# Side-chain changes in a minibinder against the Sol1 ARID domain

The starting design was a 69-residue minibinder that laid two helices against a largely helical face of its target, the ARID domain of the SWI/SNF chromatin-remodeling complex subunit Sol1 from Schizosaccharomyces pombe.

Target sequence: AASFDKFMVSLISFMEKRGTPIKSYPQINNTPINLMMLYALVMRAGGSRQVSAHNFWPKISASLGFPSPDAISLLIQYYNSYLLPYEEAWL

Starting design: MSGGEEERNRLERLEFYKEMAVDFAVIIEVLKKAGRERGITEGSASEFFIAFQAIIDYFKEEAEKVERE

Co-folded model of the target and the binder:
Amino acid sequence: AASFDKFMVSLISFMEKRGTPIKSYPQINNTPINLMMLYALVMRAGGSRQVSAHNFWPKISASLGFPSPDAISLLIQYYNSYLLPYEEAWL
Amino acid sequence: MSGGEEERNRLERLEFYKEMAVDFAVIIEVLKKAGRERGITEGSASEFFIAFQAIIDYFKEEAEKVERE
């Protein structure tokens, strides 16, 4: 809880400074996406470009509790809008 | 689930959390080195390092919880 909150404060602050404030928390089928875990899994795999190049999105989605293939494209869209700018800040 | 299956599940979760903590600790050190090579100080990137440490701490804490099960 404390770790997730610290991560979210950093992400929200970054997105506000960037001019793209987070307006609502993303969910798939009324289940909130754990953005910290999603980010951790993608960065562990080498970043979103590596995840896409090696087709790791299905494994990541399943790890987050979304095993249906229908969820993968939505997960990618949410990553790109909520987390990709944050990932790219390191580059 | 059976007792053997529950223990296997517990050990799988434990290994996952420990591996994530170790792997992400390696990631943060690689990024710190790259930042130093570009002249980026820890002060200018400190809020991102706080978030990365929070991620590491989360996985360590989850591993500790599994160990107590």

All structures and binding outcomes described here were predicted, not measured.

On binder helix 1, Phe16, Met20 and Phe24 covered a patch formed by target Ala40, Leu41 and Met43, while Glu19 and Asp23 made salt bridges with target Arg44. On binder helix 2, Phe48, Phe49 and Phe52 gathered around target Trp90, Ile55 met target Phe7, Met36 and Tyr39, and Ala54 lay against target Ser3 and Lys6. Below, residues belong to the binder unless marked as the target's.

## I27R+E47D

I27R+E47D probably scored below the starting design, which remained the running best. Arg27 hydrogen-bonded to the backbone of target Met43, and the shorter Asp47 kept the salt bridge to target Lys17. However, Asp23 lost its pairing with target Arg44, a possible cost that could not be assigned to either change.

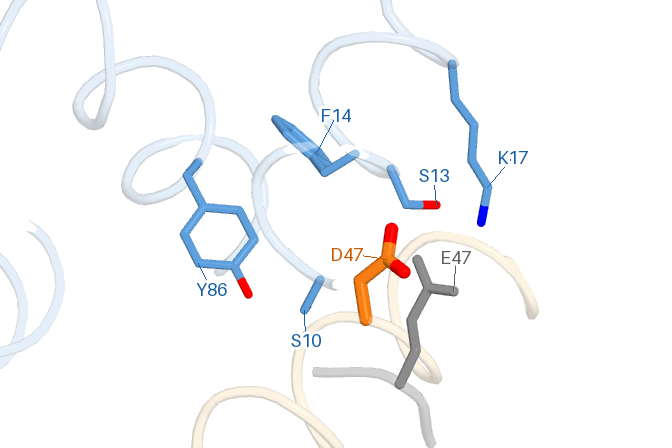
E47D near target Ser10, Phe14, Lys17 and Tyr86, with the old side chain gray, the new one orange and target residues blue. These views use one predicted model apiece and draw its polar contacts as dashes; the text counts only contacts that most of the models share.

## F24A+F52M

Computed binding fell sharply with F24A+F52M, and the pair was dropped. Phe24 had rested on target Ala40 and Met43, and Phe52 on target Tyr39 and Trp90. The variant could not be placed reliably, perhaps because removing a ring from each helix left too little nonpolar contact.

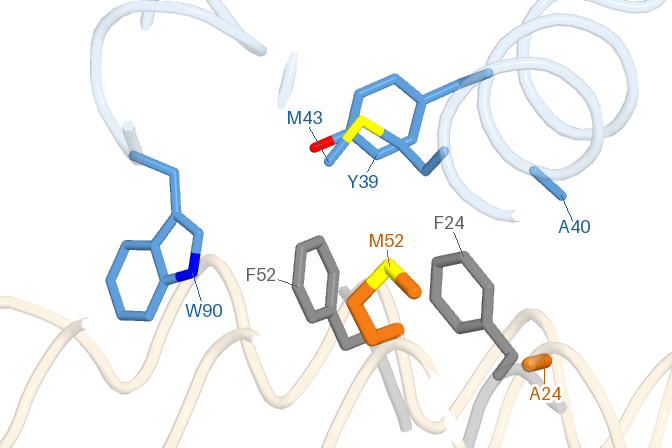
F24A+F52M with target Tyr39, Ala40, Met43 and Trp90.

## E19D+D23W+I55A

E19D+D23W+I55A scored far below the running best and was discarded. It altered both acidic partners of target Arg44 and trimmed Ile55, which had reached target Phe7, Met36 and Tyr39. No dependable binding arrangement emerged; lost charge pairing, lost packing or the bulk of tryptophan could each have contributed.

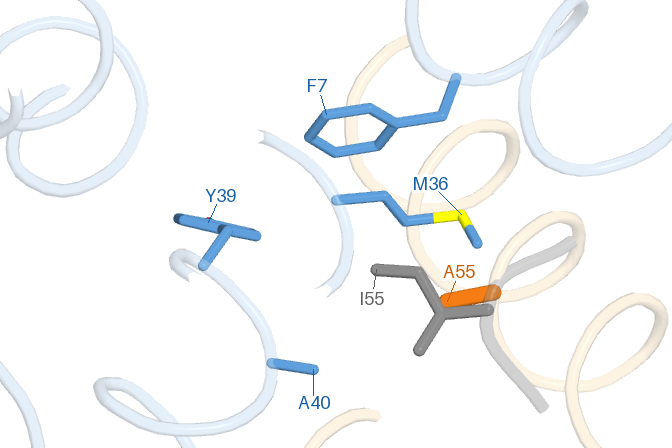
I55A with target Phe7, Met36, Tyr39 and Ala40.

## L31K

L31K was predicted to be helpful and became the running best. Like the leucine before it, Lys31 lay against target Trp90, but it added a hydrogen bond to that residue's backbone. Lysine plausibly suited this spot on helix 1 because its carbon chain can cover a ring while its amine reaches a carbonyl.

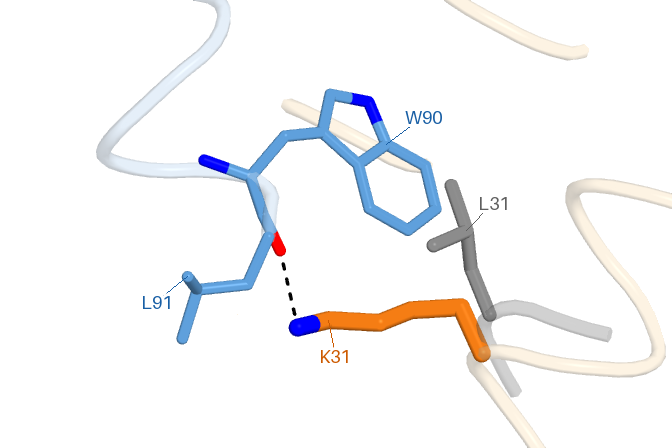
L31K beside target Trp90 and Leu91.

## I27R+K31R

With I27R+K31R, computed binding rose substantially, and both changes were carried forward. Ile27 had only grazed the target, whereas Arg27 leaned on target Met43 and hydrogen-bonded to its backbone. Arg31 preserved the lysine's contacts with target Trp90. The new bond may have helped, but it had also formed in the first step without an overall gain, so neither arginine could take sole credit.

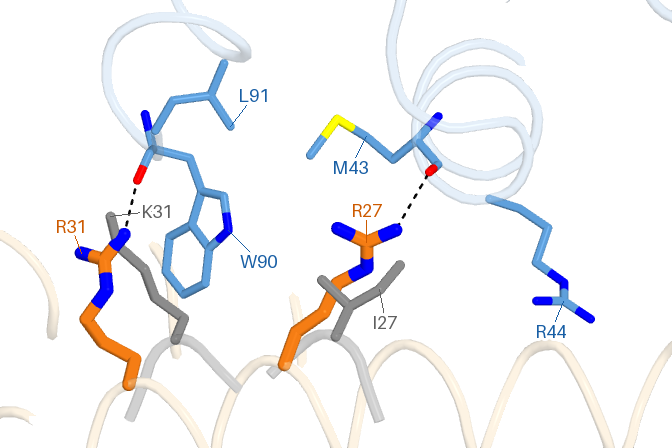
I27R+K31R with target Met43, Arg44, Trp90 and Leu91.

## V22K+R27I+R31K+E47I

V22K+R27I+R31K+E47I was predicted to be harmful and was not kept. Positions 27 and 31 lost their hydrogen bonds to the target backbone, and Ile47 traded the salt bridge with target Lys17 for contact with target Phe14. Position 22 stayed off the interface. The lost polar contacts may together explain the decline.

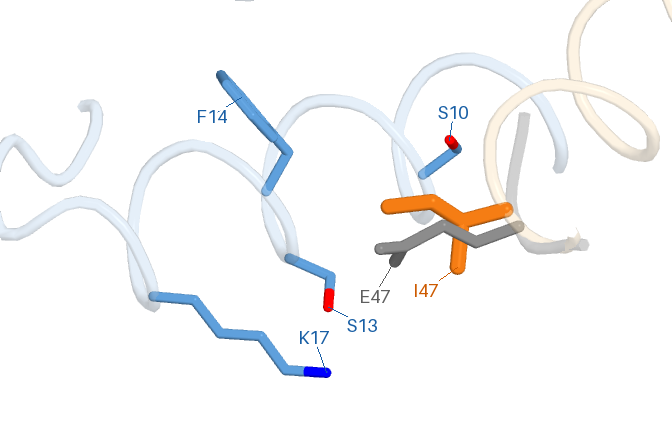
E47I near target Ser10, Ser13, Phe14 and Lys17.

## F48A

F48A alone sent computed binding far down, so Phe48 stayed. Its ring had nestled among target Phe14, Tyr86, Ala89 and Trp90, of which alanine reached only the tryptophan. Several helix 1 contacts also disappeared, suggesting that filling this aromatic pocket helped seat the whole binder.

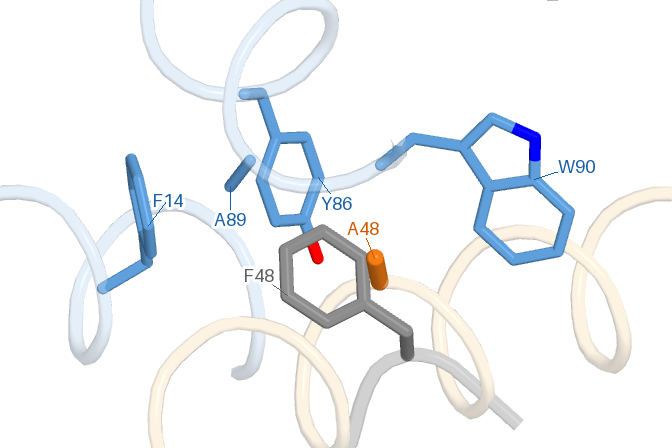
F48A among target Phe14, Tyr86, Ala89 and Trp90.

## F24L+I28F+R31K+G35L

F24L+I28F+R31K+G35L scored above the running best and replaced it. Leu24 retained contact with target Ala40 and Met43 and also reached target Arg44. Lys31 kept the bond to target Trp90 and added contact with target Leu91, while Arg27 shifted its bond to the backbone of target Arg44. Phe28 and Leu35 had no consistent target partner, although replacing glycine generally steadies a helix. The individual contributions remained unresolved.

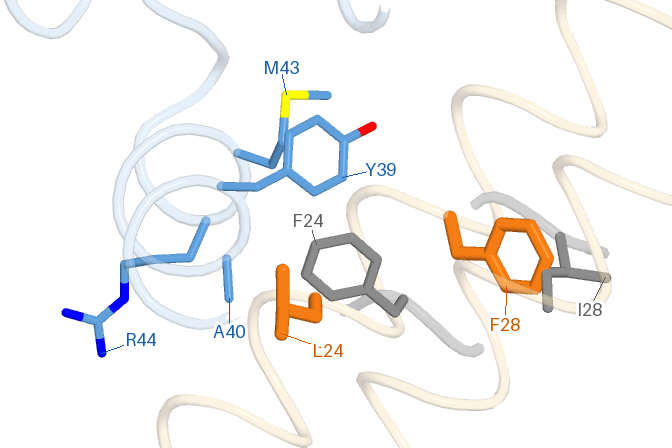
F24L+I28F with target Tyr39, Ala40, Met43 and Arg44.

## R27I+E29K+A51P

R27I+E29K+A51P left computed binding about level, and the running best stood. Ile27 still touched target Arg44 but could not hydrogen-bond to it. Pro51 met target Ser10, which alanine had only brushed, and position 29 remained out of contact. A restored salt bridge between Glu47 and target Lys17 may have offset the losses.

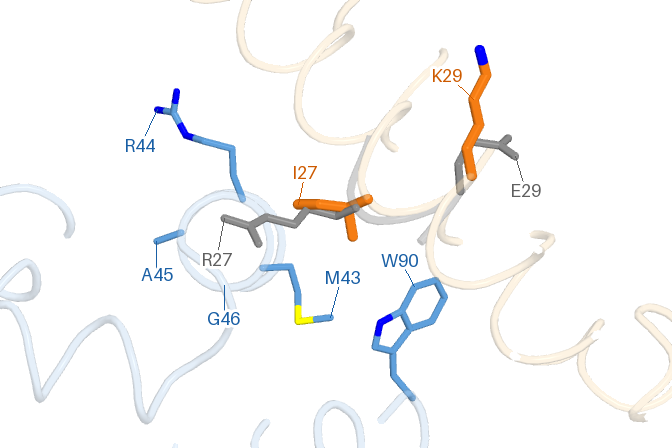
R27I+E29K with target Met43, Arg44, Ala45, Gly46 and Trp90.

## R27I+A51P

R27I+A51P was predicted to be harmless but brought no gain and was not adopted. Again, position 27 gave up its bond to target Arg44 and Pro51 settled against target Ser10. The resemblance to the preceding step suggested that E29K had mattered little.

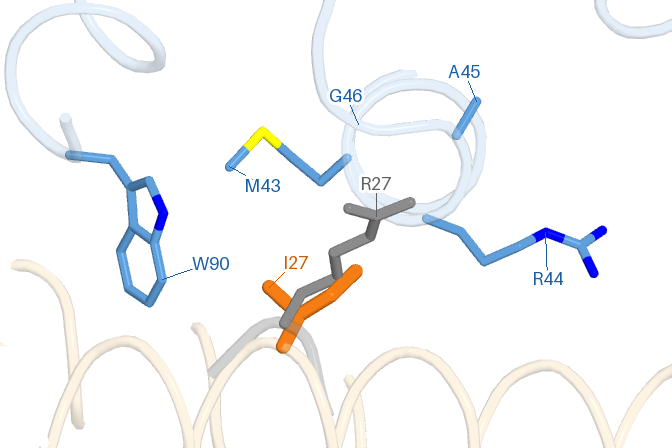
R27I with target Met43, Arg44, Ala45, Gly46 and Trp90.

## R27I+I50D+E61R+V66T

R27I+I50D+E61R+V66T scored about the same as the running best, which was retained. The hydrogen bond from position 27 to target Arg44 vanished, while Arg61 on helix 2 formed a new one with target Ser3, possibly in compensation. Positions 50 and 66 made no lasting contact before or after.

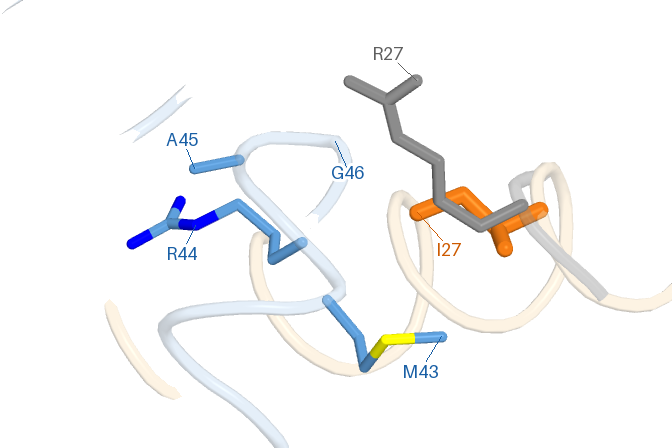
R27I beside target Met43, Arg44, Ala45 and Gly46.

## F16W+M20E+L24Q

F16W+M20E+L24Q was predicted to be very harmful and was rejected. The replaced residues had together covered target Ala40, Leu41, Met43 and Arg44, and the variant yielded no trustworthy complex. Burying glutamate and glutamine on this mostly nonpolar patch would probably be costly, though the larger Trp16 might also have interfered.

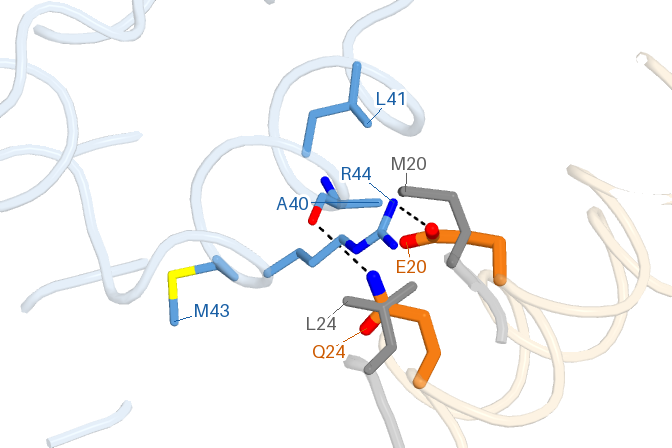
M20E+L24Q with target Ala40, Leu41, Met43 and Arg44.

## F49I+I50D+A51P

Computed binding went up slightly with F49I+I50D+A51P, giving a new running best. Ile49 touched target Trp90, which Phe49 had by then ceased to engage steadily, and Pro51 fitted against target Phe7 and Ser10. Asp50 stayed outside the interface. Closer nonpolar packing along helix 2 may account for the small gain, although A51P and I50D had each appeared in neutral combinations.

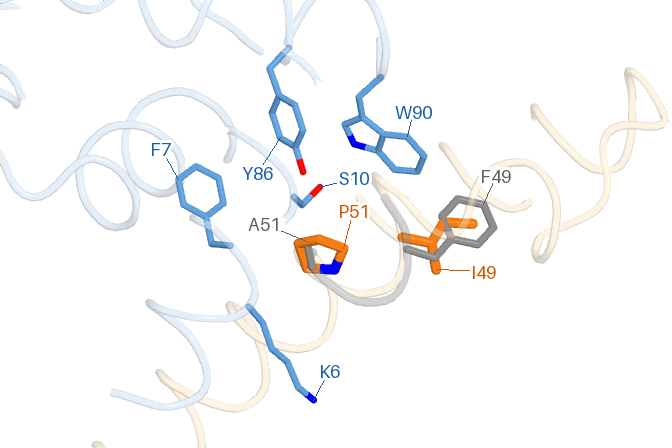
F49I+A51P with target Lys6, Phe7, Ser10, Tyr86 and Trp90.

## R27I+V66T

R27I+V66T made no appreciable difference to computed binding and was not carried forward. Arg27 had bonded to the backbone of target Arg44 and lain along target Ala45 and Gly46, whereas Ile27 merely skimmed the surface. Position 66 again had no steady partner. The arginine's contacts appeared dispensable in this design.

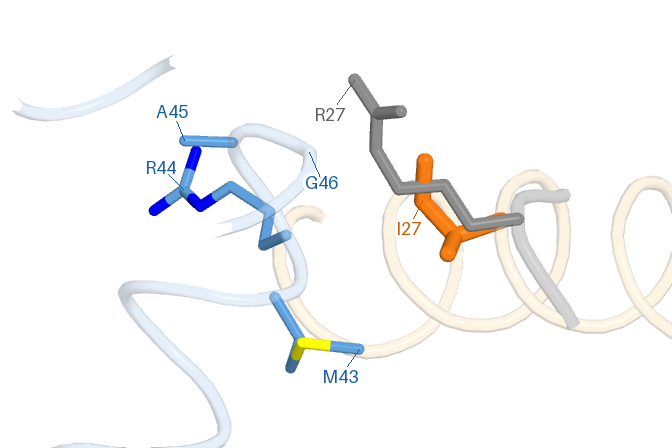
R27I near target Met43, Arg44, Ala45 and Gly46.

## A54Q

A54Q scored far below the running best, so alanine was kept. Ala54 had sat close to target Ser3 and Lys6, with a backbone hydrogen bond to the serine. Gln54 bonded to the backbone of target Phe7 but lost target Ser3, and Leu24 and Arg27 also shed contacts. The longer side chain probably disturbed a close fit between the two proteins.

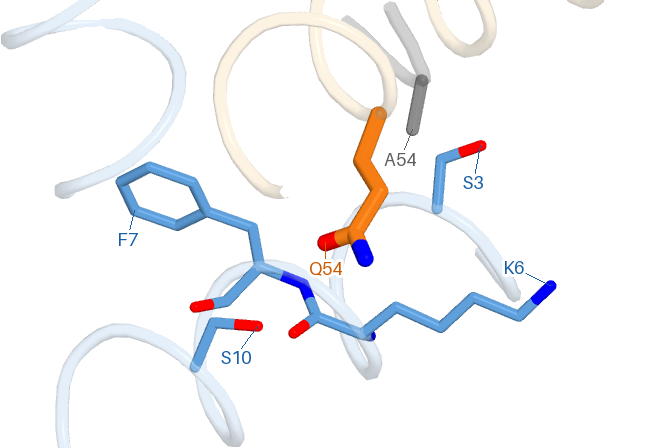
A54Q with target Ser3, Lys6, Phe7 and Ser10.

## R27D

R27D was predicted to be harmless, scoring about level, and the running best kept Arg27. Asp27 lost the backbone bond and made only glancing contact with target Met43 and Arg44, while Glu19 regained its salt bridge to that arginine. Tolerance of a charge reversal suggested that little now depended on position 27.

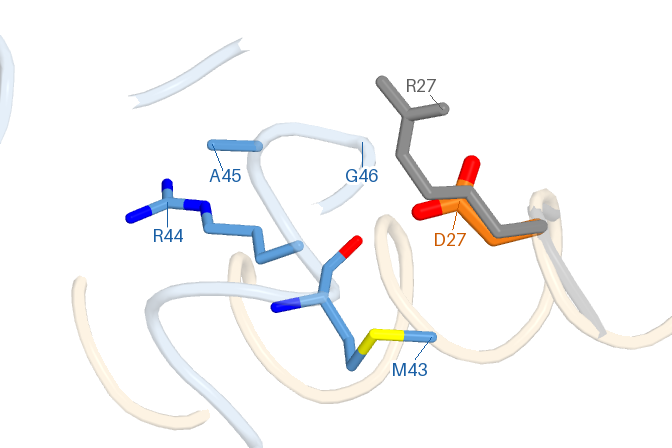
R27D beside target Met43, Arg44, Ala45 and Gly46.

## F24L+I27R+I28F+L31K+G35L+F49I+I50D+A51P

The overall best design carried these accumulated changes. It scored far above the start, and its interface was predicted with confidence.

Final design: MSGGEEERNRLERLEFYKEMAVDLAVRFEVKKKALRERGITEGSASEFIDPFQAIIDYFKEEAEKVERE

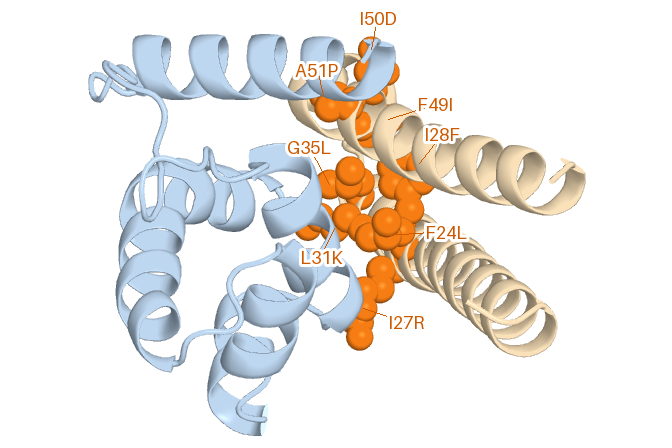
The whole final complex, with the target pale blue, the binder pale orange and side chains that differ from the start as orange spheres.

## What the predictions favored

The clearest preferences lay on binder helix 2: a large hydrophobic residue, here Phe48, in the pocket between target Phe14, Tyr86, Ala89 and Trp90, and a small one, Ala54, against target Ser3 and Lys6. At position 31 on helix 1, the predictions favored a long hydrogen-bond donor, lysine or arginine, able to cover target Trp90 and reach its backbone.

Grouped changes pointed less directly to sizeable nonpolar side chains at binder positions 20, 24, 52 and 55, facing the target helix from Met36 to Arg44, with leucine sufficient at 24. Asp23 and Glu47 complemented target Arg44 and Lys17, although neither was tested alone. Position 27 ultimately accepted arginine, isoleucine or aspartate.

The predictions argued against shrinking Phe48 or enlarging Ala54 to glutamine and, more tentatively, against placing alanine or polar residues at the large nonpolar positions.